A phenylalanine on a β-strand rich in small and hydrophobic residues is the landmark of this site on MutT, a NUDIX-family 8-oxo-dGTP pyrophosphatase from the Rhizobium/Agrobacterium group. Nothing here is measured: the structures and the outcomes all come from computer prediction.

Target: MTQTAMRIEIREDEAGFAHAERSAPLIEQAGAICLRKAGGREKVEVPLIGSLRNGRWGIPKGHVEPGETSRQAAEREAFEEAGIIGTAMERVVGSFVYTKDRTLLRYRVAVHLVHVKKDRRKIKWVPIDVGSQEVGQTSLGQIIYNLI

Starting 63-residue minibinder: DTEFIFRPDKNAEFTFDPDQVRKVVIEVLREMESDDEVSEEEPEELFRALMRLLGPLFRRPRR

Computed backbone of the complex, before any changes:
Amino acid sequence: MTQTAMRIEIREDEAGFAHAERSAPLIEQAGAICLRKAGGREKVEVPLIGSLRNGRWGIPKGHVEPGETSRQAAEREAFEEAGIIGTAMERVVGSFVYTKDRTLLRYRVAVHLVHVKKDRRKIKWVPIDVGSQEVGQTSLGQIIYNLI
Amino acid sequence: DTEFIFRPDKNAEFTFDPDQVRKVVIEVLREMESDDEVSEEEPEELFRALMRLLGPLFRRPRR
Repeated sequence: MTQTAMRIEIREDEAGFAHAERSAPLIEQAGAICLRKAGGREKVEVPLIGSLRNGRWGIPKGHVEPGETSRQAAEREAFEEAGIIGTAMERVVGSFVYTKDRTLLRYRVAVHLVHVKKDRRKIKWVPIDVGSQEVGQTSLGQIIYNLI
Repeated sequence: DTEFIFRPDKNAEFTFDPDQVRKVVIEVLREMESDDEVSEEEPEELFRALMRLLGPLFRRPRR
């Protein structure tokens, strides 16, 4: 057998990666942190939504469509992704930027709080301090995903 | 217009203004309570919970 591979030809091009993170246009998205109170003096609750991709726990989010504000998109995405009907507050609580590895497109997600009026499917609601536990590392989202 | 940026990794960050977040927290509590007064500690409790909730959304693996 004369199969000889000159392995030296294969090299990563480290310099080629640096140019990908700048100048890309920002595509606008909106996300919804959905909140409710279970009546009276009860604590604020958040929905446990375990359908997030790649194992990351998160919030409903998606593109802001033409003619739509980020507030309107947050309301729409809460309904589309979680079956939640609510009223988004006009002011954002903040934003974040992320890049999809495959396309190098950059997305800015405007995050709105949404006062939940009604939910259409079985949703487990937990006090927000339980859903935000740092020690669990978003494991609550994985548990709910496994329970369906 | 002051923003705080959480940067657990080189490219993931959540940008927010604490004063704006506190205002939005008060607004949403008012909406949820309709007729009741918002207690003095309730906005701070919600603010802290939101900051903890948002942290895991942007956490990146460490070595």

At the start, the binder's second strand pairs with target Ser95, beside that phenylalanine, Phe96. Its first helix lies across target Leu35, Met89, Val93 and Leu113, and its second reaches target Ile33 and Ile128. Each trial makes two swaps in the running best.

## Trial 1: F14I and E33R

With F14I and E33R, the modelled interface deteriorates sharply. Binder Phe14 covers target Val93 through Phe96 and Val111, whereas isoleucine only grazes Ser95 and Phe96. In the binder loop, Arg33 replaces a salt bridge to target Lys37 with a nearby like charge. Lost packing and repulsion could both contribute. The starting design remains the running best.

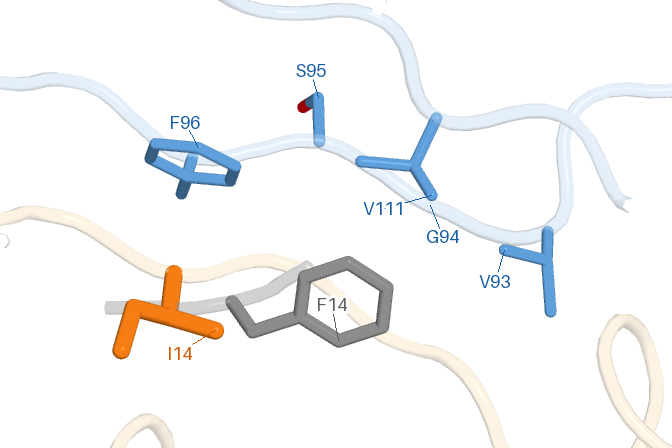
F14I beside target Val93 to Phe96 and Val111, with the old side chain gray, the new one orange and target residues blue. The close-ups each come from a single predicted structure, whose polar contacts are dashed; the text follows the consensus of the predictions, so the two can differ.

## Trial 2: E33F and E42F

The design carrying E33F and E42F is predicted to bind better. Both binder glutamates give up salt bridges to target Lys37. In their place, both rings pack against target Glu42 and Val44, and Phe33 also lies against Lys37. As the pose shifts, binder Glu37 takes over the salt bridge and binder Ser39 hydrogen-bonds to target Glu42. The binder seems to gain nonpolar contact while keeping the lysine paired. Both swaps enter the running best.

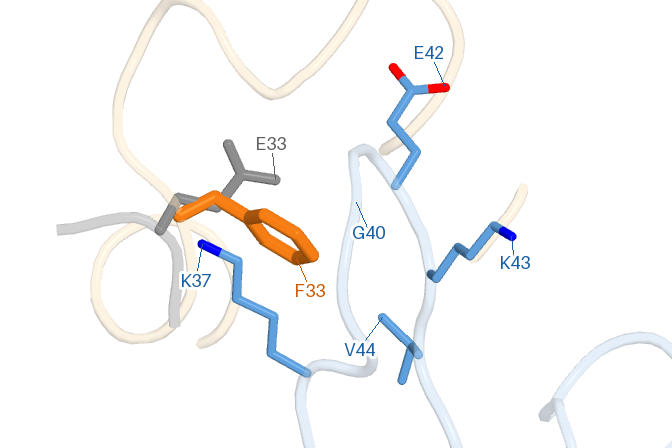
E33F with target Lys37, Glu42 and Val44.

## Trial 3: T2N and F4V

T2N and F4V leave the modelled interface about as good as before. Both sit on the binder's first strand, and neither position holds a steady target contact before or after, which probably explains the indifference. Neither is kept.

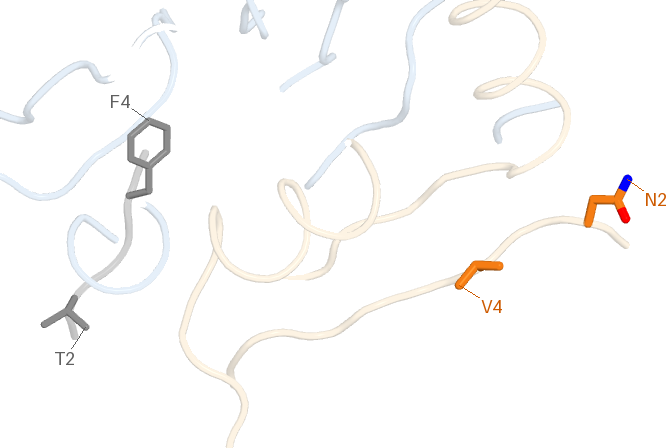
F4V and T2N, with the old binder laid onto the new pose and no target residue close enough to draw.

## Trial 4: D9Y and E13Y

Together, D9Y and E13Y are computed to be neutral. Binder Tyr9 reaches from a previously unengaged loop position to target Lys61, Phe96 and Tyr98. Binder Tyr13 rests on target Phe17, where the glutamate only brushed Ser95 through Val97. The added aromatic contacts bring no clear gain, and the running best stands.

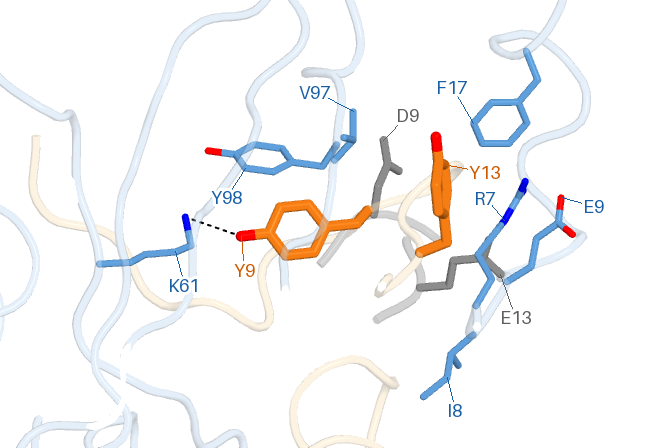
E13Y and D9Y near target Phe17, Lys61 and Tyr98.

## Trial 5: E3A and Q20H

E3A with Q20H is expected neither to help nor to hurt. Binder position 3 trades a glancing contact with target Arg56 for one with Asp101. On the first helix, His20 preserves the glutamine's hydrogen bond to the backbone of target Val92 and adds packing on Arg91 and Val93. Histidine appears an adequate substitute, but the pair is not adopted.

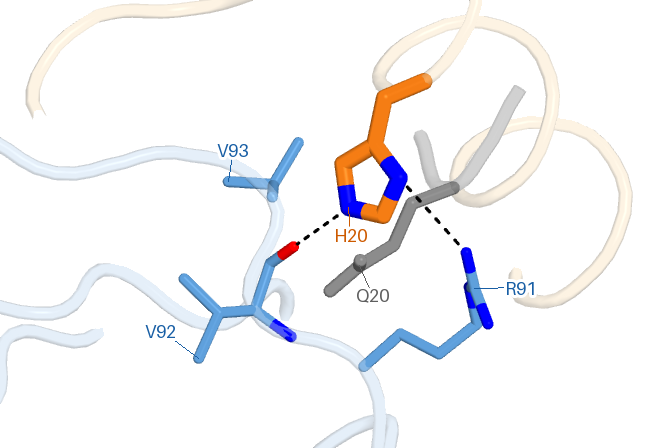
Q20H beside target Arg91, Val92 and Val93.

## Trial 6: L50V and R63Q

After L50V and R63Q, the modelled interface improves. On the binder's second helix, Val50 only skims target Leu113 and Ile128, against which the leucine packed. The terminal position 63 has no steady contact either way.

The gain appears elsewhere. The pose shifts and the binder's first strand pairs with the target, with Asp1 and Glu3 making backbone hydrogen bonds to target Met6 and Thr2 packing on target Ile8. A smaller residue at 50 may permit this seating, though neither swap is tested alone. Both join the running best.

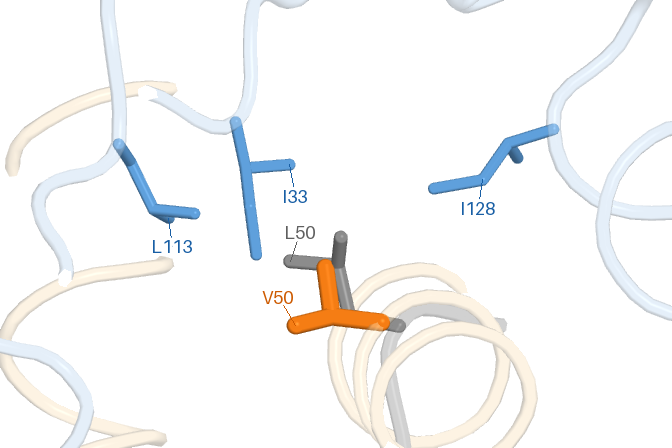
L50V with target Ile33, Leu113 and Ile128.

## Trial 7: N11G and R52A

The combination of N11G and R52A is computed to be unfavorable. Binder Asn11 makes a backbone hydrogen bond with target Thr99 that glycine loses, perhaps because the loop becomes more flexible. Binder Ala52 has only slight contact with target Ser132, where arginine packed. The first strand also loses its hold on target Met6 and Ile8. Both swaps are dropped.

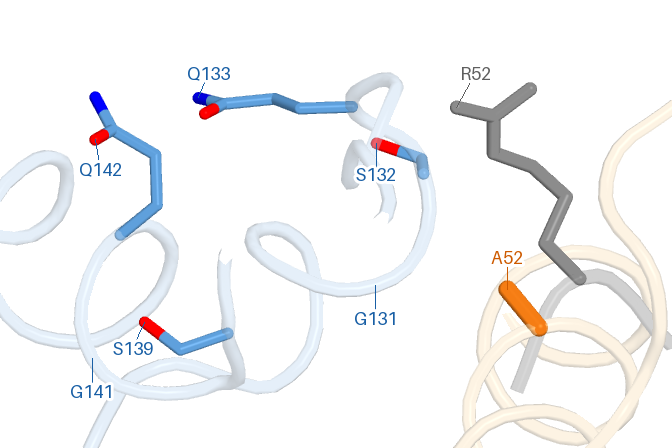
R52A near target Gly131 and Ser132.

## Trial 8: Q20F and V21W

With Q20F and V21W, the design is predicted to bind far worse. Binder Gln20 hydrogen-bonds to the backbone of target Val92, and binder Val21 sits on target Val93. Phenylalanine cannot donate that bond, and tryptophan may crowd the helix off the sheet. The variant has no reliable pose to confirm either idea, and it is discarded.

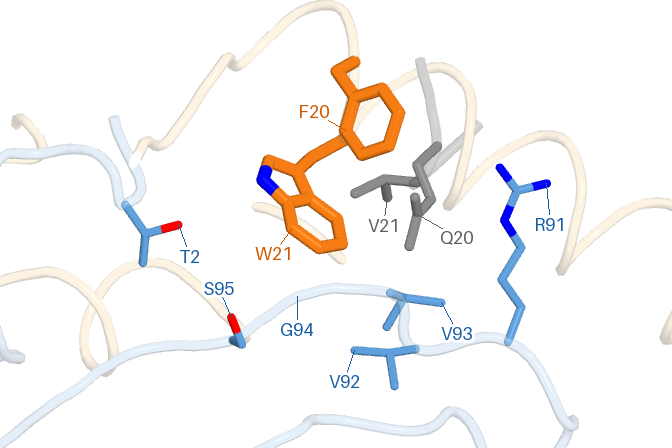
V21W and Q20F with target Arg91 to Ser95.

## Trial 9: F14L and R60E

F14L plus R60E is expected to hurt. In the running best, binder Phe14 spans target Gly94, Ser95, Phe96 and Leu140, but leucine retains only Phe96. Binder Glu60 loses the arginine's faint contact with target Arg56, and the first strand leaves target Met6. As with isoleucine, an aliphatic side chain seems to cover too little of this patch. The running best is unchanged.

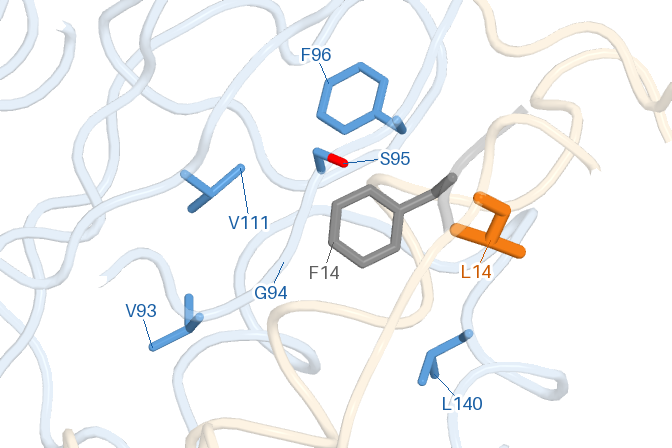
F14L among target Gly94, Ser95, Phe96 and Leu140.

## Trial 10: A12T and R52A

The modelled interface holds level with A12T and R52A. Binder Thr12 brushes target Val97 and Tyr98 in place of the alanine's packing on Phe96, while binder Ala52 still rests on target Ser132. The long arginine therefore looks dispensable, which points to N11G as the likelier cause of the decline in trial 7. Neither swap is carried forward.

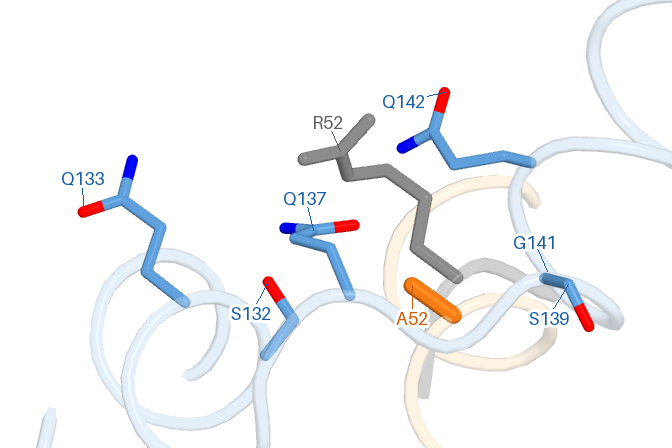
R52A near target Ser132, Gln133 and Gln142.

## Trial 11: E3D and S39N

E3D and S39N are computed to be strongly unfavorable. Binder Glu3 pairs with the backbone of target Met6 and Ile8 and forms a salt bridge with target Arg7. The shorter aspartate ends up against target Arg56 as the strand comes away. Binder Asn39 keeps the serine's hydrogen bonds to target Glu42, so position 3 is the stronger suspect. Alanine was tolerated there in trial 5, but before this pairing formed. The swaps are rejected.

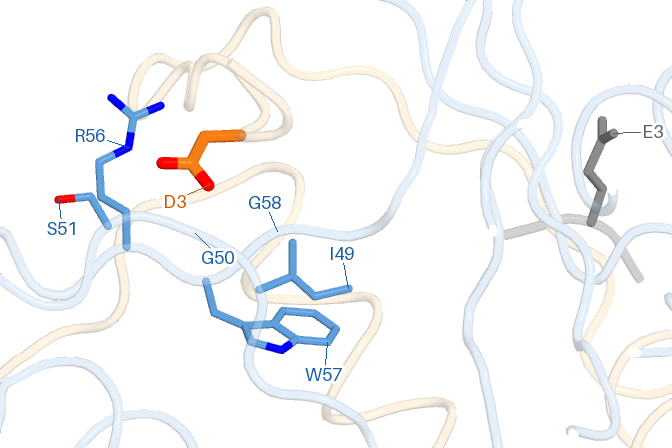
E3D near target Arg56, Trp57 and Gly58, with the old binder laid onto the new pose.

## Trial 12: V28S and R60Q

Introducing V28S and R60Q makes the modelled interface deteriorate severely. Binder Val28 fills a largely hydrophobic patch formed by target Leu35, Met89, Leu113 and His115. Serine offers only a hydrogen bond to His115, probably poor compensation for the lost packing. Binder Gln60 has no steady partner, and first-strand contacts are lost again. Neither swap stays.

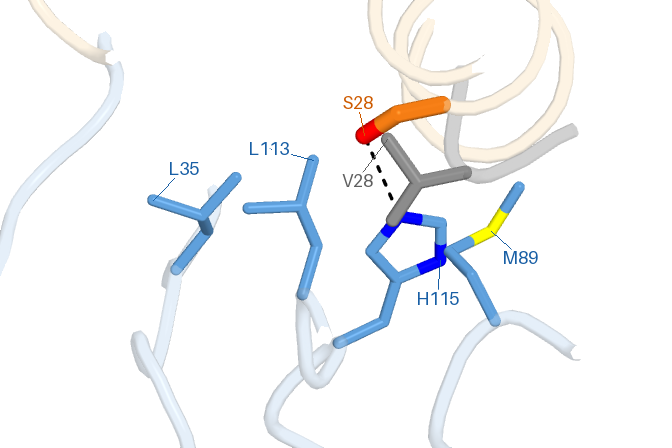
V28S with target Leu35, Met89, Leu113 and His115.

## Trial 13: A12V and F14N

A binder with A12V and F14N is predicted to bind worse. Its Val12 packs on target Val97 instead of Phe96. Its Asn14 still touches target Phe96 and hydrogen-bonds to the Val97 backbone, but gives up Gly94, Ser95 and Leu140. The pairing with target Met6 also goes. A polar bond seems not to replace the ring's broad coverage, and the running best stands.

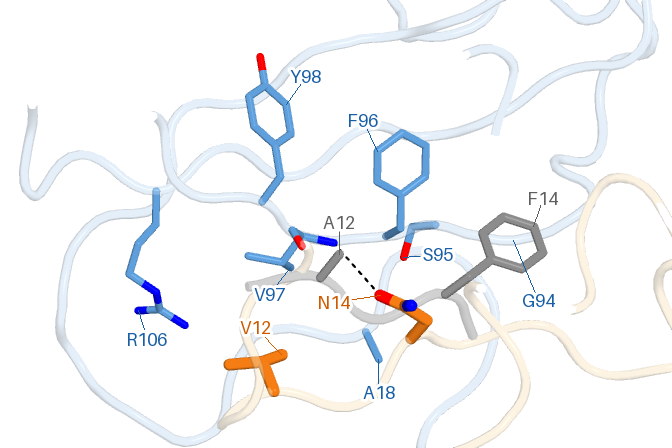
F14N and A12V along target Gly94 to Tyr98.

## Trial 14: I5K and E37Y

The pair I5K and E37Y is expected to hurt. Binder Ile5 packs on target Arg7 and pairs with the backbone of Ile8 and Ile10. Lysine holds none of these contacts, possibly because the arginine repels it. Binder Tyr37 exchanges the salt bridge with target Lys37 for packing and a backbone hydrogen bond at target Arg41. Either loss could matter, and both swaps are dropped.

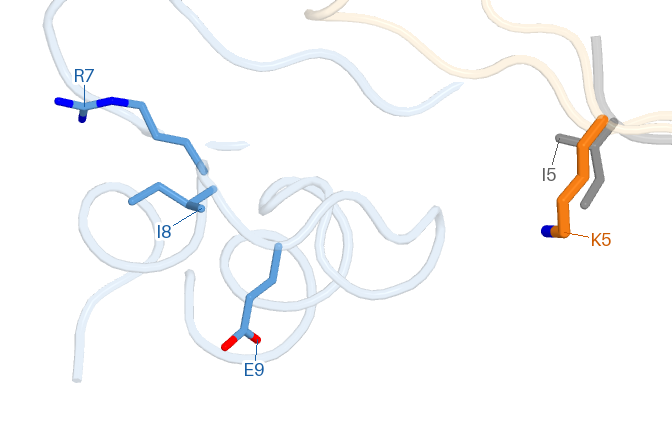
I5K beside target Arg7, Ile8 and Glu9.

## Trial 15: E13K and F33L

E13K combined with F33L is computed to be highly unfavorable. In the running best, binder Glu13 pairs with the backbone of target Val97, and binder Phe33 packs on target Lys37, Glu42 and Val44. Charge reversal near target arginines and loss of the ring are both plausible causes, but the variant's pose is too uncertain to tell. It is set aside.

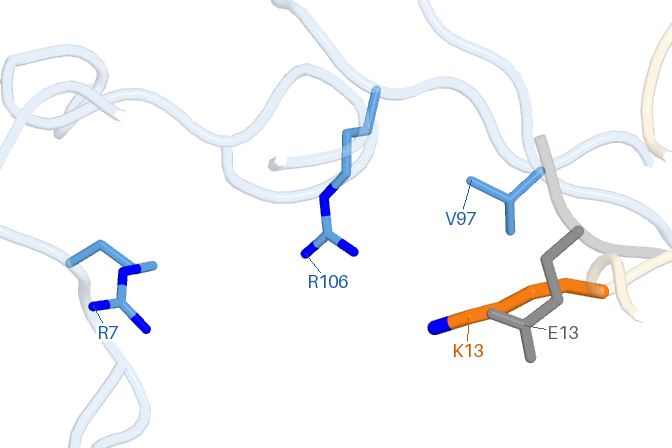
E13K near target Arg7, Val97 and Arg106.

## Trial 16: T2M and R52T

Under T2M and R52T, the modelled interface deteriorates. Binder Met2 loses the threonine's packing on target Ile8, and the neighboring bonds to target Met6 and Arg7 disappear. Binder Thr52 still packs on target Ser132. Position 2 looks more responsible, perhaps because β-branched threonine favors the paired strand. The running best keeps both its residues.

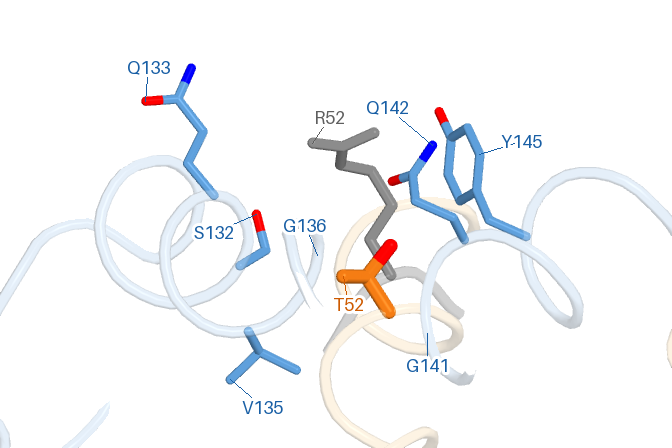
R52T near target Ser132, Val135 and Tyr145.

## Trial 17: S39P and R60F

The variant with S39P and R60F is predicted to bind much worse. Binder Pro39 touches target Glu42 but loses both of the serine's hydrogen bonds, as might be expected without a hydroxyl or backbone NH. Binder Phe60 finds no steady contact, and the first strand leaves target Met6. Every replacement of binder Arg60 accompanies a decline, which its faint contact does not explain, though none is tested alone. Neither swap is kept.

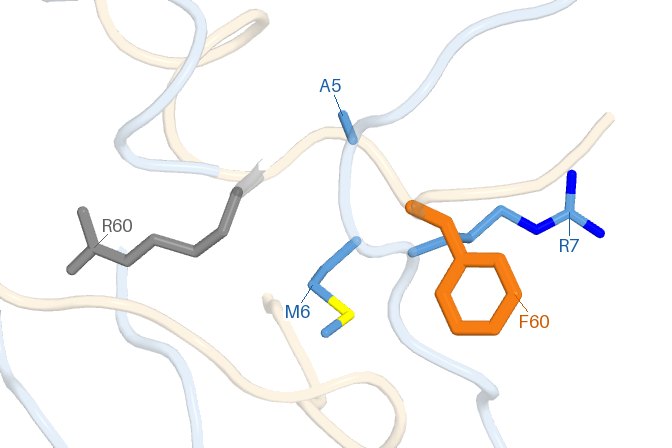
R60F with target Ala5, Met6 and Arg7, the old binder laid onto the new pose.

## Trial 18: F6L and R22Q

F6L and R22Q are expected to hurt considerably. Binder Phe6 packs against target Ile10, Glu12 and Leu140, while the leucine lands by target Lys100 and Asp101 and the pairing with Met6 is lost. Binder Gln22 gives up only a light touch on target Ile148. The ring may be what anchors the first strand. Both swaps are discarded.

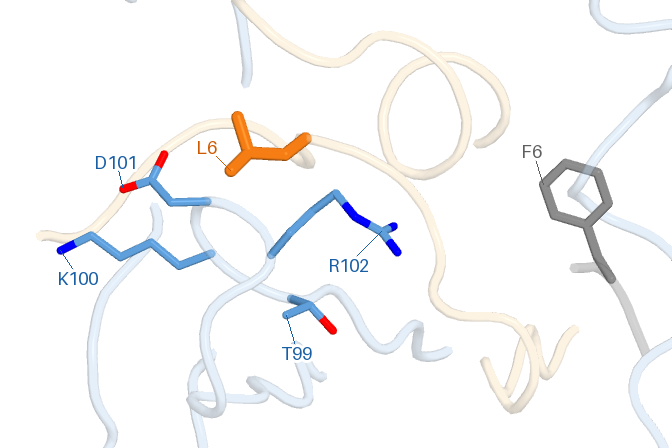
F6L near target Lys100 and Asp101, with the old binder laid onto the new pose.

## The overall best

The design from trial 6, carrying E33F, E42F, L50V and R63Q, is the overall best. It is predicted to bind better than the start, with a confidently modelled interface.

Final sequence: DTEFIFRPDKNAEFTFDPDQVRKVVIEVLREMFSDDEVSEEFPEELFRAVMRLLGPLFRRPRQ

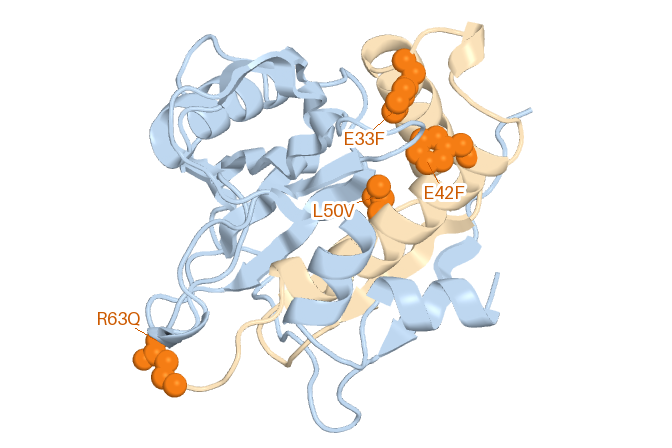
The final complex, with the target pale blue, the binder pale orange and side chains that differ from the start as orange spheres.

## What this target wants

The predictions favor backbone pairing along two target strands, Met6 through Ile10 and Ser95 through Val97. The first pairing looks fragile, since it is disrupted in every weaker variant with a reliable pose after trial 6. It is best served by binder Thr2, Glu3 opposite target Arg7, hydrophobic Ile5 and aromatic Phe6. The second is supported by a phenylalanine at binder position 14, spanning target Gly94 to Phe96 and Leu140.

On the binder's first helix, the models favor a hydrogen-bond donor at 20 and compact hydrophobic side chains at 21 and 28. Around target Lys37, Glu42 and Val44, they favor aromatic rings at binder positions 33 and 42, an acid at 37 and a hydrogen-bonding residue at 39. Valine at binder position 50 accompanies the best seating, and position 52 appears tolerant.

Because the swaps come in pairs, these assignments are inferences. The predictions argue against shrinking binder Phe6 or Phe14, making position 28 polar, putting bulky aromatics at both 20 and 21, placing proline at 39, or bringing positive charge up to target Arg7 or Lys37.